# Designing a nanobody against nickel superoxide dismutase

How does a binder grip a surface where charged side chains lie beside oily ones? Covering a hydrophobic patch is usually favorable, but stripping water from a charge costs energy unless a polar partner takes its place. This largely helical site on bacterial nickel superoxide dismutase presents both kinds of chemistry.

Target sequence: MRKFLRRKHTIYFVAGAAAVFLAASYVHSHCQIPCGIYGDDTRFEIMSEHIDTIEKSMKMIDELSAKKEKDMNQIVRWVTNKEDHAAQLSEIITYYFMAQRIKPVSTAQNDAQKELYTKQVTLLHEMLVTTMQTKQSTDLTLIPKLRGQLHDFSHLYNEKAE

Starting nanobody: QVQLQESGGGLVQAGGSLRLSCAASGNVRPSNAKGWYRQAPGKERELVAGIDQFDFTKYADSVKGRFTISRDNAKNTVYLQMNSLKPEDTAVYYCAVRVVNLGEPDDATYYWGQGTQVTVSS

Structure prediction before any mutation:
Amino acid sequence: MRKFLRRKHTIYFVAGAAAVFLAASYVHSHCQIPCGIYGDDTRFEIMSEHIDTIEKSMKMIDELSAKKEKDMNQIVRWVTNKEDHAAQLSEIITYYFMAQRIKPVSTAQNDAQKELYTKQVTLLHEMLVTTMQTKQSTDLTLIPKLRGQLHDFSHLYNEKAE
Amino acid sequence: QVQLQESGGGLVQAGGSLRLSCAASGNVRPSNAKGWYRQAPGKERELVAGIDQFDFTKYADSVKGRFTISRDNAKNTVYLQMNSLKPEDTAVYYCAVRVVNLGEPDDATYYWGQGTQVTVSS
Repeated sequence: MRKFLRRKHTIYFVAGAAAVFLAASYVHSHCQIPCGIYGDDTRFEIMSEHIDTIEKSMKMIDELSAKKEKDMNQIVRWVTNKEDHAAQLSEIITYYFMAQRIKPVSTAQNDAQKELYTKQVTLLHEMLVTTMQTKQSTDLTLIPKLRGQLHDFSHLYNEKAE
Repeated sequence: QVQLQESGGGLVQAGGSLRLSCAASGNVRPSNAKGWYRQAPGKERELVAGIDQFDFTKYADSVKGRFTISRDNAKNTVYLQMNSLKPEDTAVYYCAVRVVNLGEPDDATYYWGQGTQVTVSS
């Protein structure tokens, strides 16, 4: 998805000369901590940052809405921020995980592989529904639910069926 | 924006143990991946251990079964318990934290501590 379309360093350097191609190859191959730790761990970290931002936005909306004189400009800014981060979280759930990383099972795979796939897709759908609910309210009980779903999905995702 | 301070290094006999600590301050969160690297004289810095927000860990093959990474989010601290130390474990050990850019999913900023010396005598 965006990862495959946004190789700015690779595209930029490859379009140059052979020396630029070699420099682009070095930049791309020089992994820093922790780019090799867990594969997709940057996506899980980004998802957690979106959840944190949604939570803060909910708290700010509640705090500002409880004031006698309401600052409607700031309230609207926090609502917009919550919606933007919920949308970005939804894009990772759908376009990155559901569309790209979770492969449909084939009839050649065993029952354990089919069961793992079903659990992964079911949980991703539940996460997507919970994420949409965060756009529609400041119900803070959604936050530990969403964090729990993300935590559980990370384990299902990194668990391999035999 | 992230400050890292390692401690717990020193001189130890082969077979001994040390526990390294890394105190983080500034804009560091439980979601940030954290790890330990080491660099021996004349060698490149290598990953020793990493841990993510869900406690998934990764270890260099040379330290598996002897070293354990852990974290304490309340204290913004990551630890490396090093057991059964060998002379080849002698190096400067660096704590690191990765902070992802929400606008650029494949780009991240890496922060490093100043390092702590571990010396294992035979």

Every structure and binding outcome here comes from computation rather than measurement. Residues are numbered sequentially along each chain, without an antibody numbering scheme. Each mutant is built from, and compared with, the best design so far, called the reference.

Mutant 1. Binder I51 in CDR2 makes no lasting target contact, while Y110 in CDR3 rests against target P34. Does I51A+Y110H give the target a stronger partner? Result: no, a weaker one is predicted. No reliable bound arrangement emerges, so contacts cannot tell us which replacement is responsible.

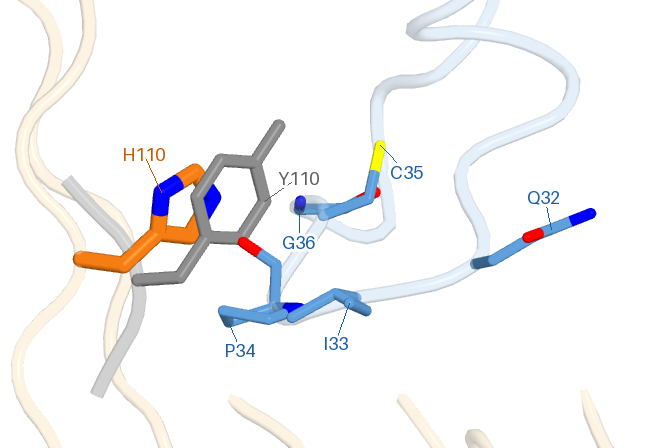
Y110H near target I33, P34 and C35, with the old side chain gray, the new one orange and target residues blue. Each close-up shows one of several predicted models, with close polar atoms joined by dashes; some don't hold up in repeat predictions, and the text doesn't count them.

Mutant 2. Binder N32 in CDR1 hydrogen-bonds to target E45, and F56 in CDR2 lies against target S154, H155 and N158. Is N32R+F56L predicted to be the better binder? Result: no, predicted worse. Its placement is uncertain and the cause unresolved, but adding a positive charge near an acid evidently guarantees nothing.

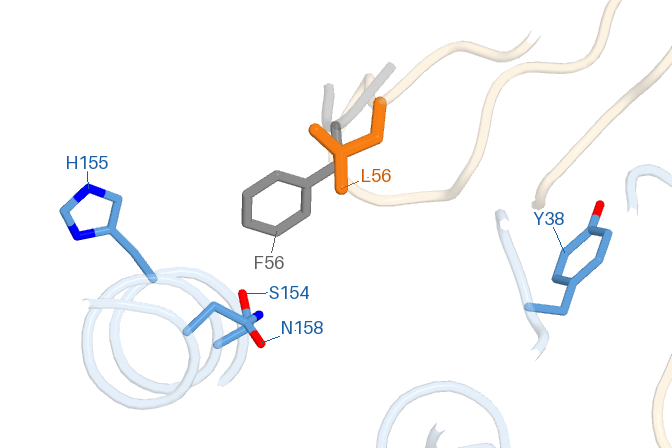
F56L beside target Y38, S154, H155 and N158.

Mutant 3. Binder F56 covers target S154, H155 and N158, whereas G103 in CDR3 has no steady partner. Does F56I+G103L improve affinity? Result: no, predicted affinity is about equal. I56 keeps those contacts, L103 stays unengaged, and binder F54 gains a backbone hydrogen bond to target H155. An aromatic ring appears dispensable at position 56.

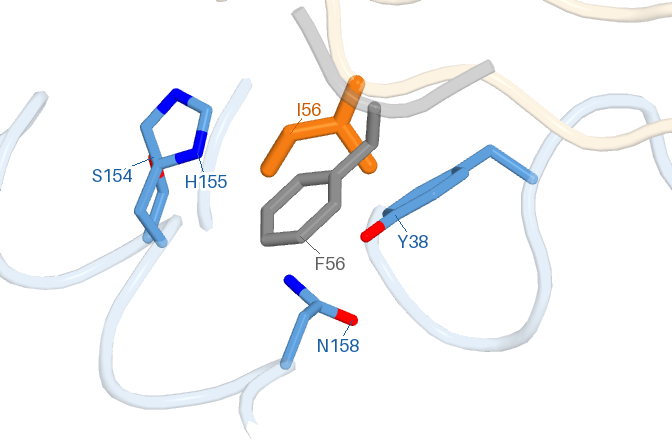
F56I beside target Y38, S154, H155 and N158.

Mutant 4. Binder F54 in CDR2 nestles among target F44, L150, H151 and S154, and Y110 meets target P34. Would F54D+Y110P bind more weakly or more strongly? Result: more weakly, by prediction. The model finds no convincing fit. Aspartate plausibly suits the largely hydrophobic patch poorly, and proline may distort CDR3, but their effects cannot be separated.

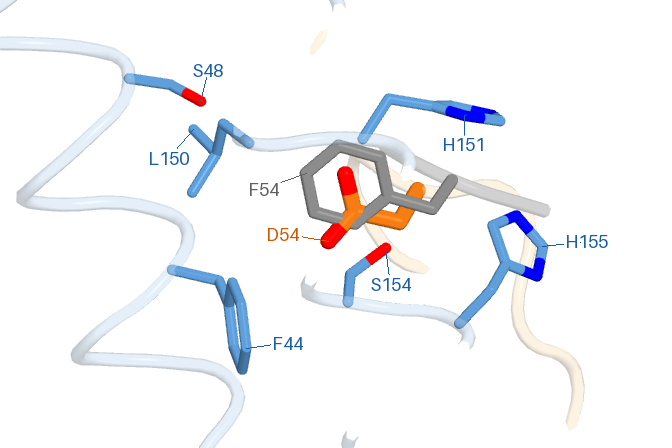
F54D superimposed on the reference pose, among target F44, L150, H151 and S154.

Mutant 5. Binder R98 in CDR3 forms salt bridges with target D41 and E45. Does R98H make the nanobody bind better? Result: no, modelled binding is worse. There is no dependable pose to inspect, but histidine is shorter and mostly uncharged, so it probably cannot satisfy both acids.

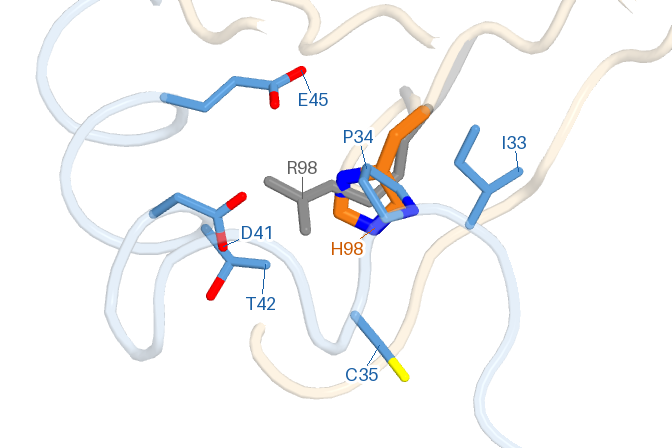
R98H superimposed on the reference pose, near target D41, T42 and E45.

Mutant 6. Binder R29 in CDR1 leans on target E49 and forms a salt bridge with it, while Y110 touches target P34. Tighter or looser binding after R29K+Y110W? Result: predicted tighter, and this becomes the reference. K29 pairs with both target E49 and D52, and W110 contacts target Y38, although binder S31 loses its hydrogen bond to target E49. The extra charge pairing, the larger ring or both may explain the gain.

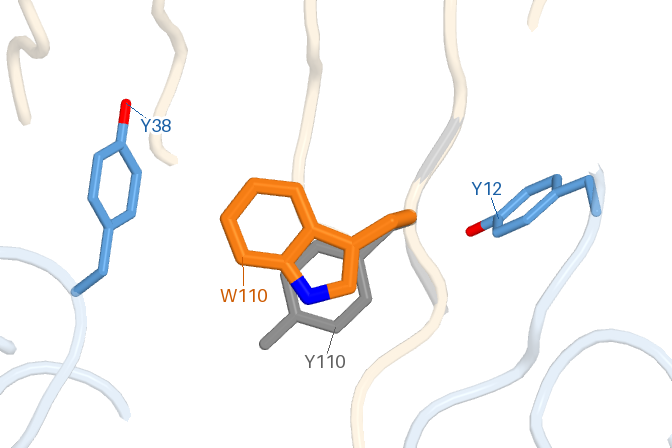
Y110W near target Y12 and Y38, with the earlier binder superimposed on the mutant's pose.

Mutant 7. Binder A33 in CDR1 hydrogen-bonds to target E45 through its backbone. Does A33T give the target a stronger partner? Result: yes, a far stronger one is predicted, and it becomes the reference. The binder shifts, and T33 keeps the backbone bond while adding a side-chain bond to target E45 and contact with target I37. Its hydroxyl likely helps compensate the acid for lost water.

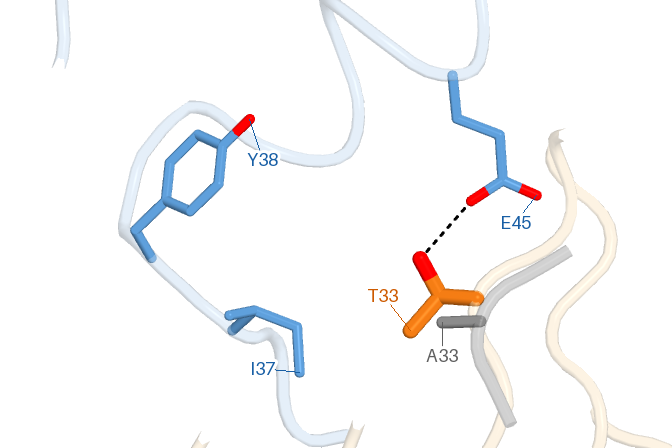
A33T beside target I37, Y38 and E45.

Mutant 8. Binder N32 bonds to target E45, and F56 now touches target Y38 as well as S154, H155 and N158. Is N32S+F56L predicted to be the better binder? Result: no, predicted far worse. S32 only grazes target E45, and L56 misses target Y38. The pose moves, making some new contacts but separating binder T33, F54 and V100 from target I37, F44 and T42, respectively. Either shortened side chain could be unsettling the wider fit.

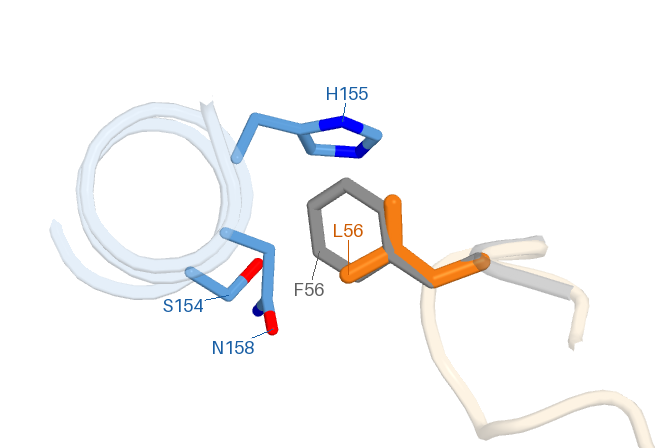
F56L near target S154, H155 and N158, with the earlier binder superimposed on the mutant's pose.

Mutant 9. Binder F56 spans target Y38, S154, H155 and N158, while N101 in CDR3 just brushes target I46. Does F56W+N101S improve affinity? Result: no, predicted affinity is far poorer. W56 reaches target I37 but gives up target Y38 and S154, and S101 has no stable contact. Tryptophan may be too bulky here, though the serine could also alter its loop.

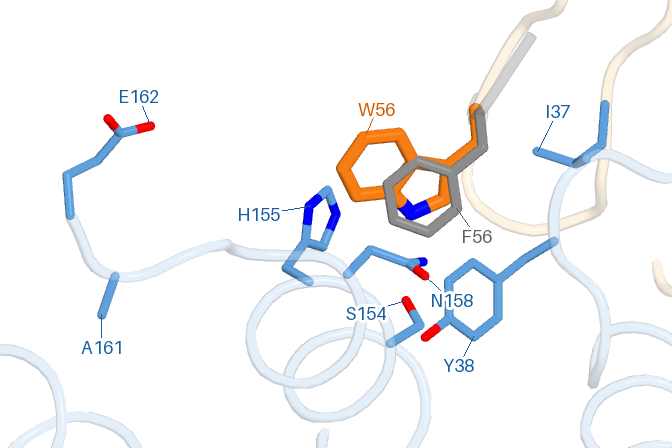
F56W among target I37, Y38, S154, H155 and N158.

Mutant 10. The binder's own D52, in CDR2, sits against target I37. Would D52A bind more weakly or more strongly? Result: more strongly, by prediction, and the replacement is kept. A52 contacts target I37 and Y38, and binder Q53 gains a hydrogen bond to that tyrosine. Binder F54 adds a backbone bond to target H155 but leaves target F44. Removing a charge from hydrophobic surroundings probably makes burial cheaper.

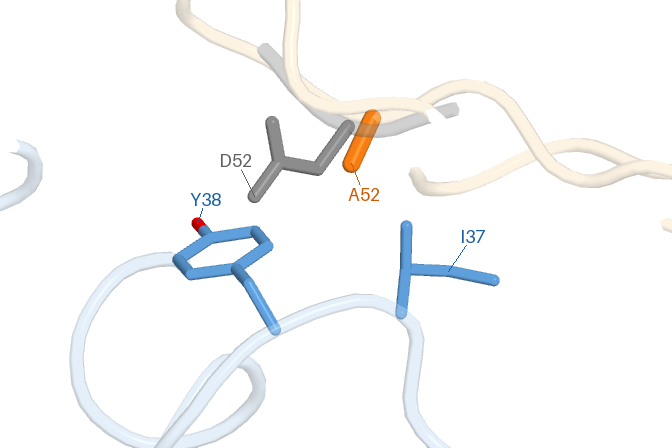
D52A beside target I37 and Y38.

Mutant 11. Binder D106 in CDR3 has no consistent partner in the current reference. Does D106L make the nanobody bind better? Result: no, modelled binding stays about the same. L106 settles against target R43 and I46, but binder P105 loses its backbone bond to target T42 and its packing with target R43. Gains and losses seem to cancel.

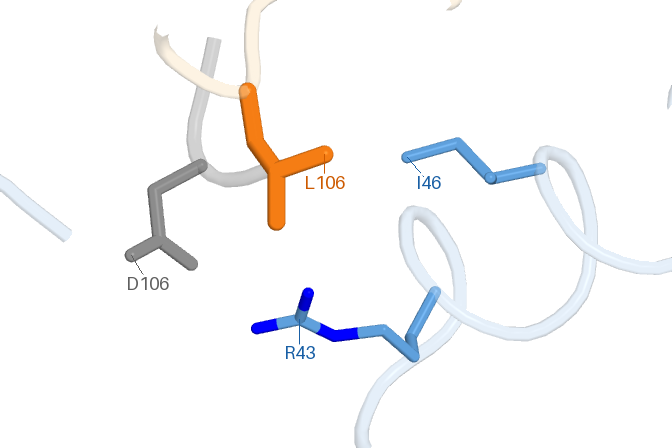
D106L beside target R43 and I46.

Mutant 12. Binder T33 touches target I37 and hydrogen-bonds to target E45. Tighter or looser binding after T33S? Result: neither, in the prediction, so threonine stays. The pose shifts, and S33 bonds to target E45 through both backbone and side chain, without touching target I37. This suggests that the hydroxyl matters more than threonine's methyl group.

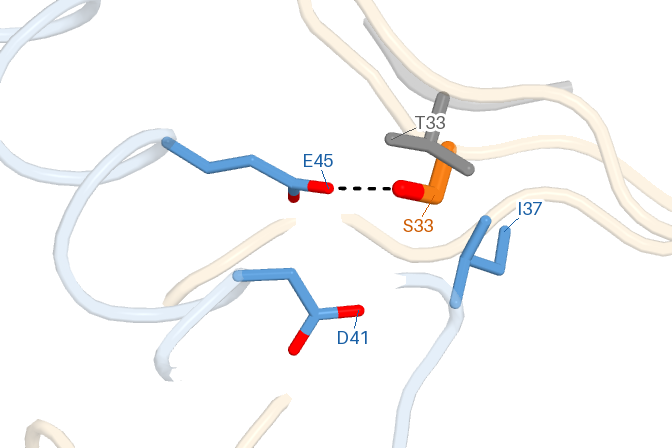
T33S near target I37, D41 and E45.

Mutant 13. Binder P105 in CDR3 lies against target R43 and I46 and makes a backbone bond to target T42. Does P105R give the target a stronger partner? Result: no, an equivalent one is predicted. R105 holds no steady contact, and binder V100 trades target T42 for E49. The proline's contacts apparently contribute little overall.

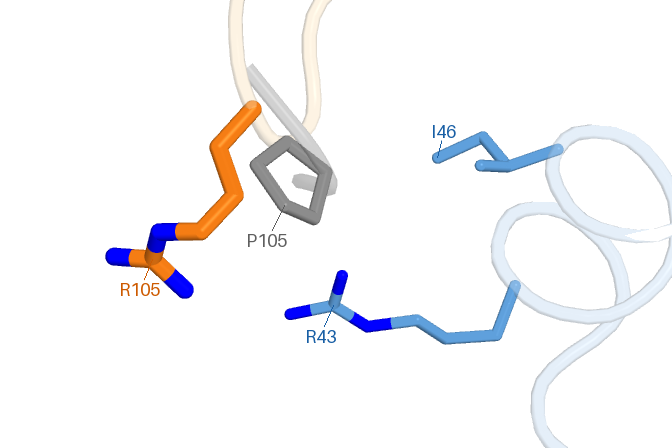
P105R near target R43 and I46.

Mutant 14. Binder I51 still lacks a steady target contact, while R98 bridges target D41 and E45 and rests on target T42. Is I51A+R98K predicted to be the better binder? Result: yes, predicted better, and both replacements enter the reference. K98 keeps both salt bridges and hydrogen-bonds to target T42, while A51 remains unengaged. Binder V100 moves from target T42 to E49, and P105 loses its bond to target T42 and packing with target R43. Lysine may fit the acidic pair more neatly, but an indirect effect of A51 is also possible.

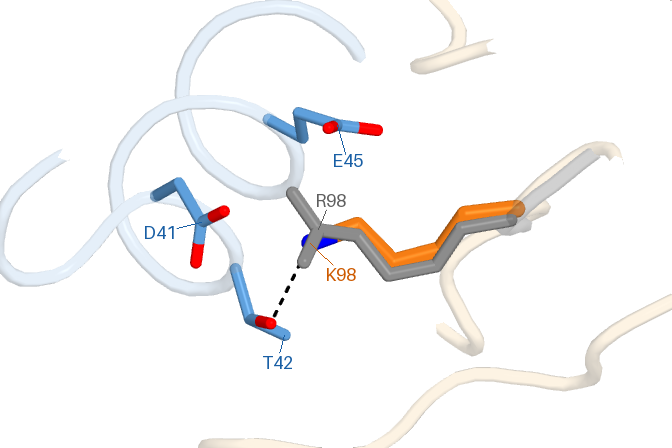
R98K near target D41, T42 and E45, with the earlier binder superimposed on the mutant's pose.

Mutant 15. Binder T33 engages target I37 and E45, and K98 engages target D41, T42 and E45. Does T33I+K98E improve affinity? Result: no, predicted affinity is far poorer. No trustworthy pose results. Losing the hydroxyl and pointing an acid at two other acids are both plausible causes.

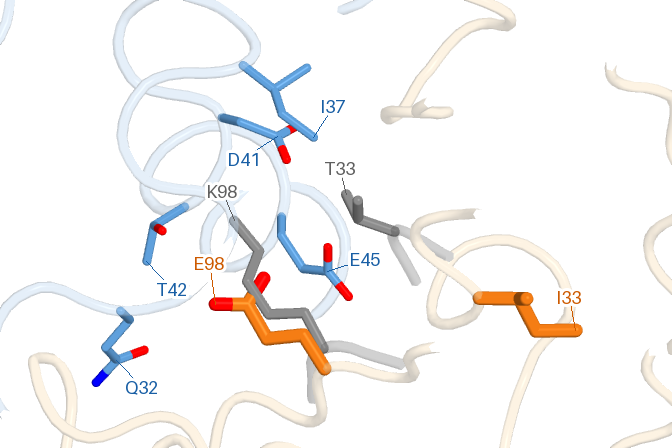
T33I+K98E near target I37, D41, T42 and E45.

Mutant 16. Binder N32 now only skims target E45 and E49, while F54 contacts target L150, H151 and S154 and makes a backbone bond to target H155. Would N32F+F54L bind more weakly or more strongly? Result: far more weakly, by prediction. F32 scarcely reaches target E49, and L54 keeps the backbone bond but packs only against target H151. Reduced coverage of that helix is a likely cause, although bulk at position 32 may contribute.

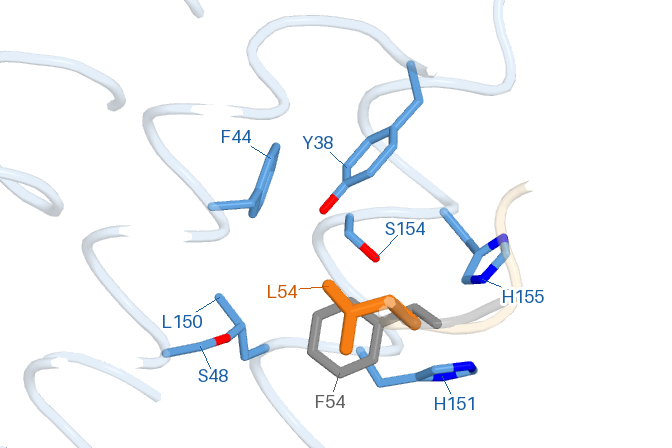
F54L among target F44, L150, H151, S154 and H155.

The best design overall is mutant 14, which carries R29K+A33T+I51A+D52A+R98K+Y110W. It is predicted to bind far better than the starting nanobody, with a confidently modelled interface.

Final sequence: QVQLQESGGGLVQAGGSLRLSCAASGNVKPSNTKGWYRQAPGKERELVAGAAQFDFTKYADSVKGRFTISRDNAKNTVYLQMNSLKPEDTAVYYCAVKVVNLGEPDDATWYWGQGTQVTVSS

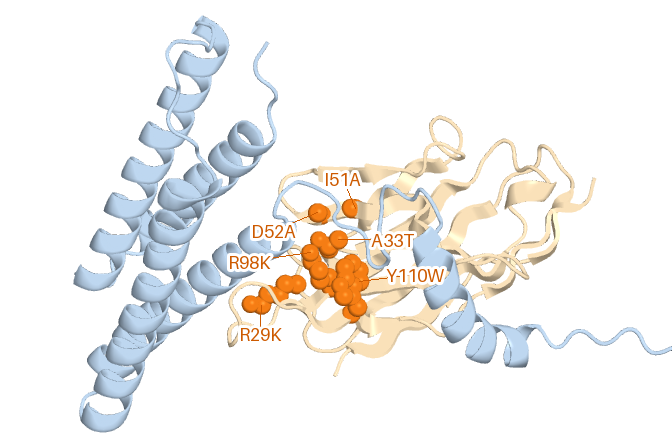
The final complex, with the target pale blue, the binder pale orange and side chains that differ from the start as orange spheres.

What does this target want? Along its acidic helix, the predictions favor positive charges and hydrogen-bond donors: lysine at binder position 98 for target D41 and E45, lysine at 29 for target E49 and D52, and a small hydroxyl-bearing residue at 33 for target E45. The evidence at 33 is cleanest, since each lysine arrives with another replacement.

Elsewhere they favor well-fitted hydrophobic groups: alanine at binder position 52 against target I37 and Y38, and phenylalanines at 54 and 56 along the helix bearing target L150 to N158, though isoleucine appears tolerated at 56. Binder Q53 and K58 add hydrogen bonds, and V100 and L102 cover target I46 and E49. Binder W110 joins framework residues Y37, R45, L47 and W112 around the target loop from I33 to C35.

The predictions argue against losing the positive charge at 98 or keeping an acid at binder position 52. More tentatively, because the evidence comes from paired replacements, they discourage changing binder N32 or F54, placing leucine or tryptophan at 56, and placing histidine or proline at 110.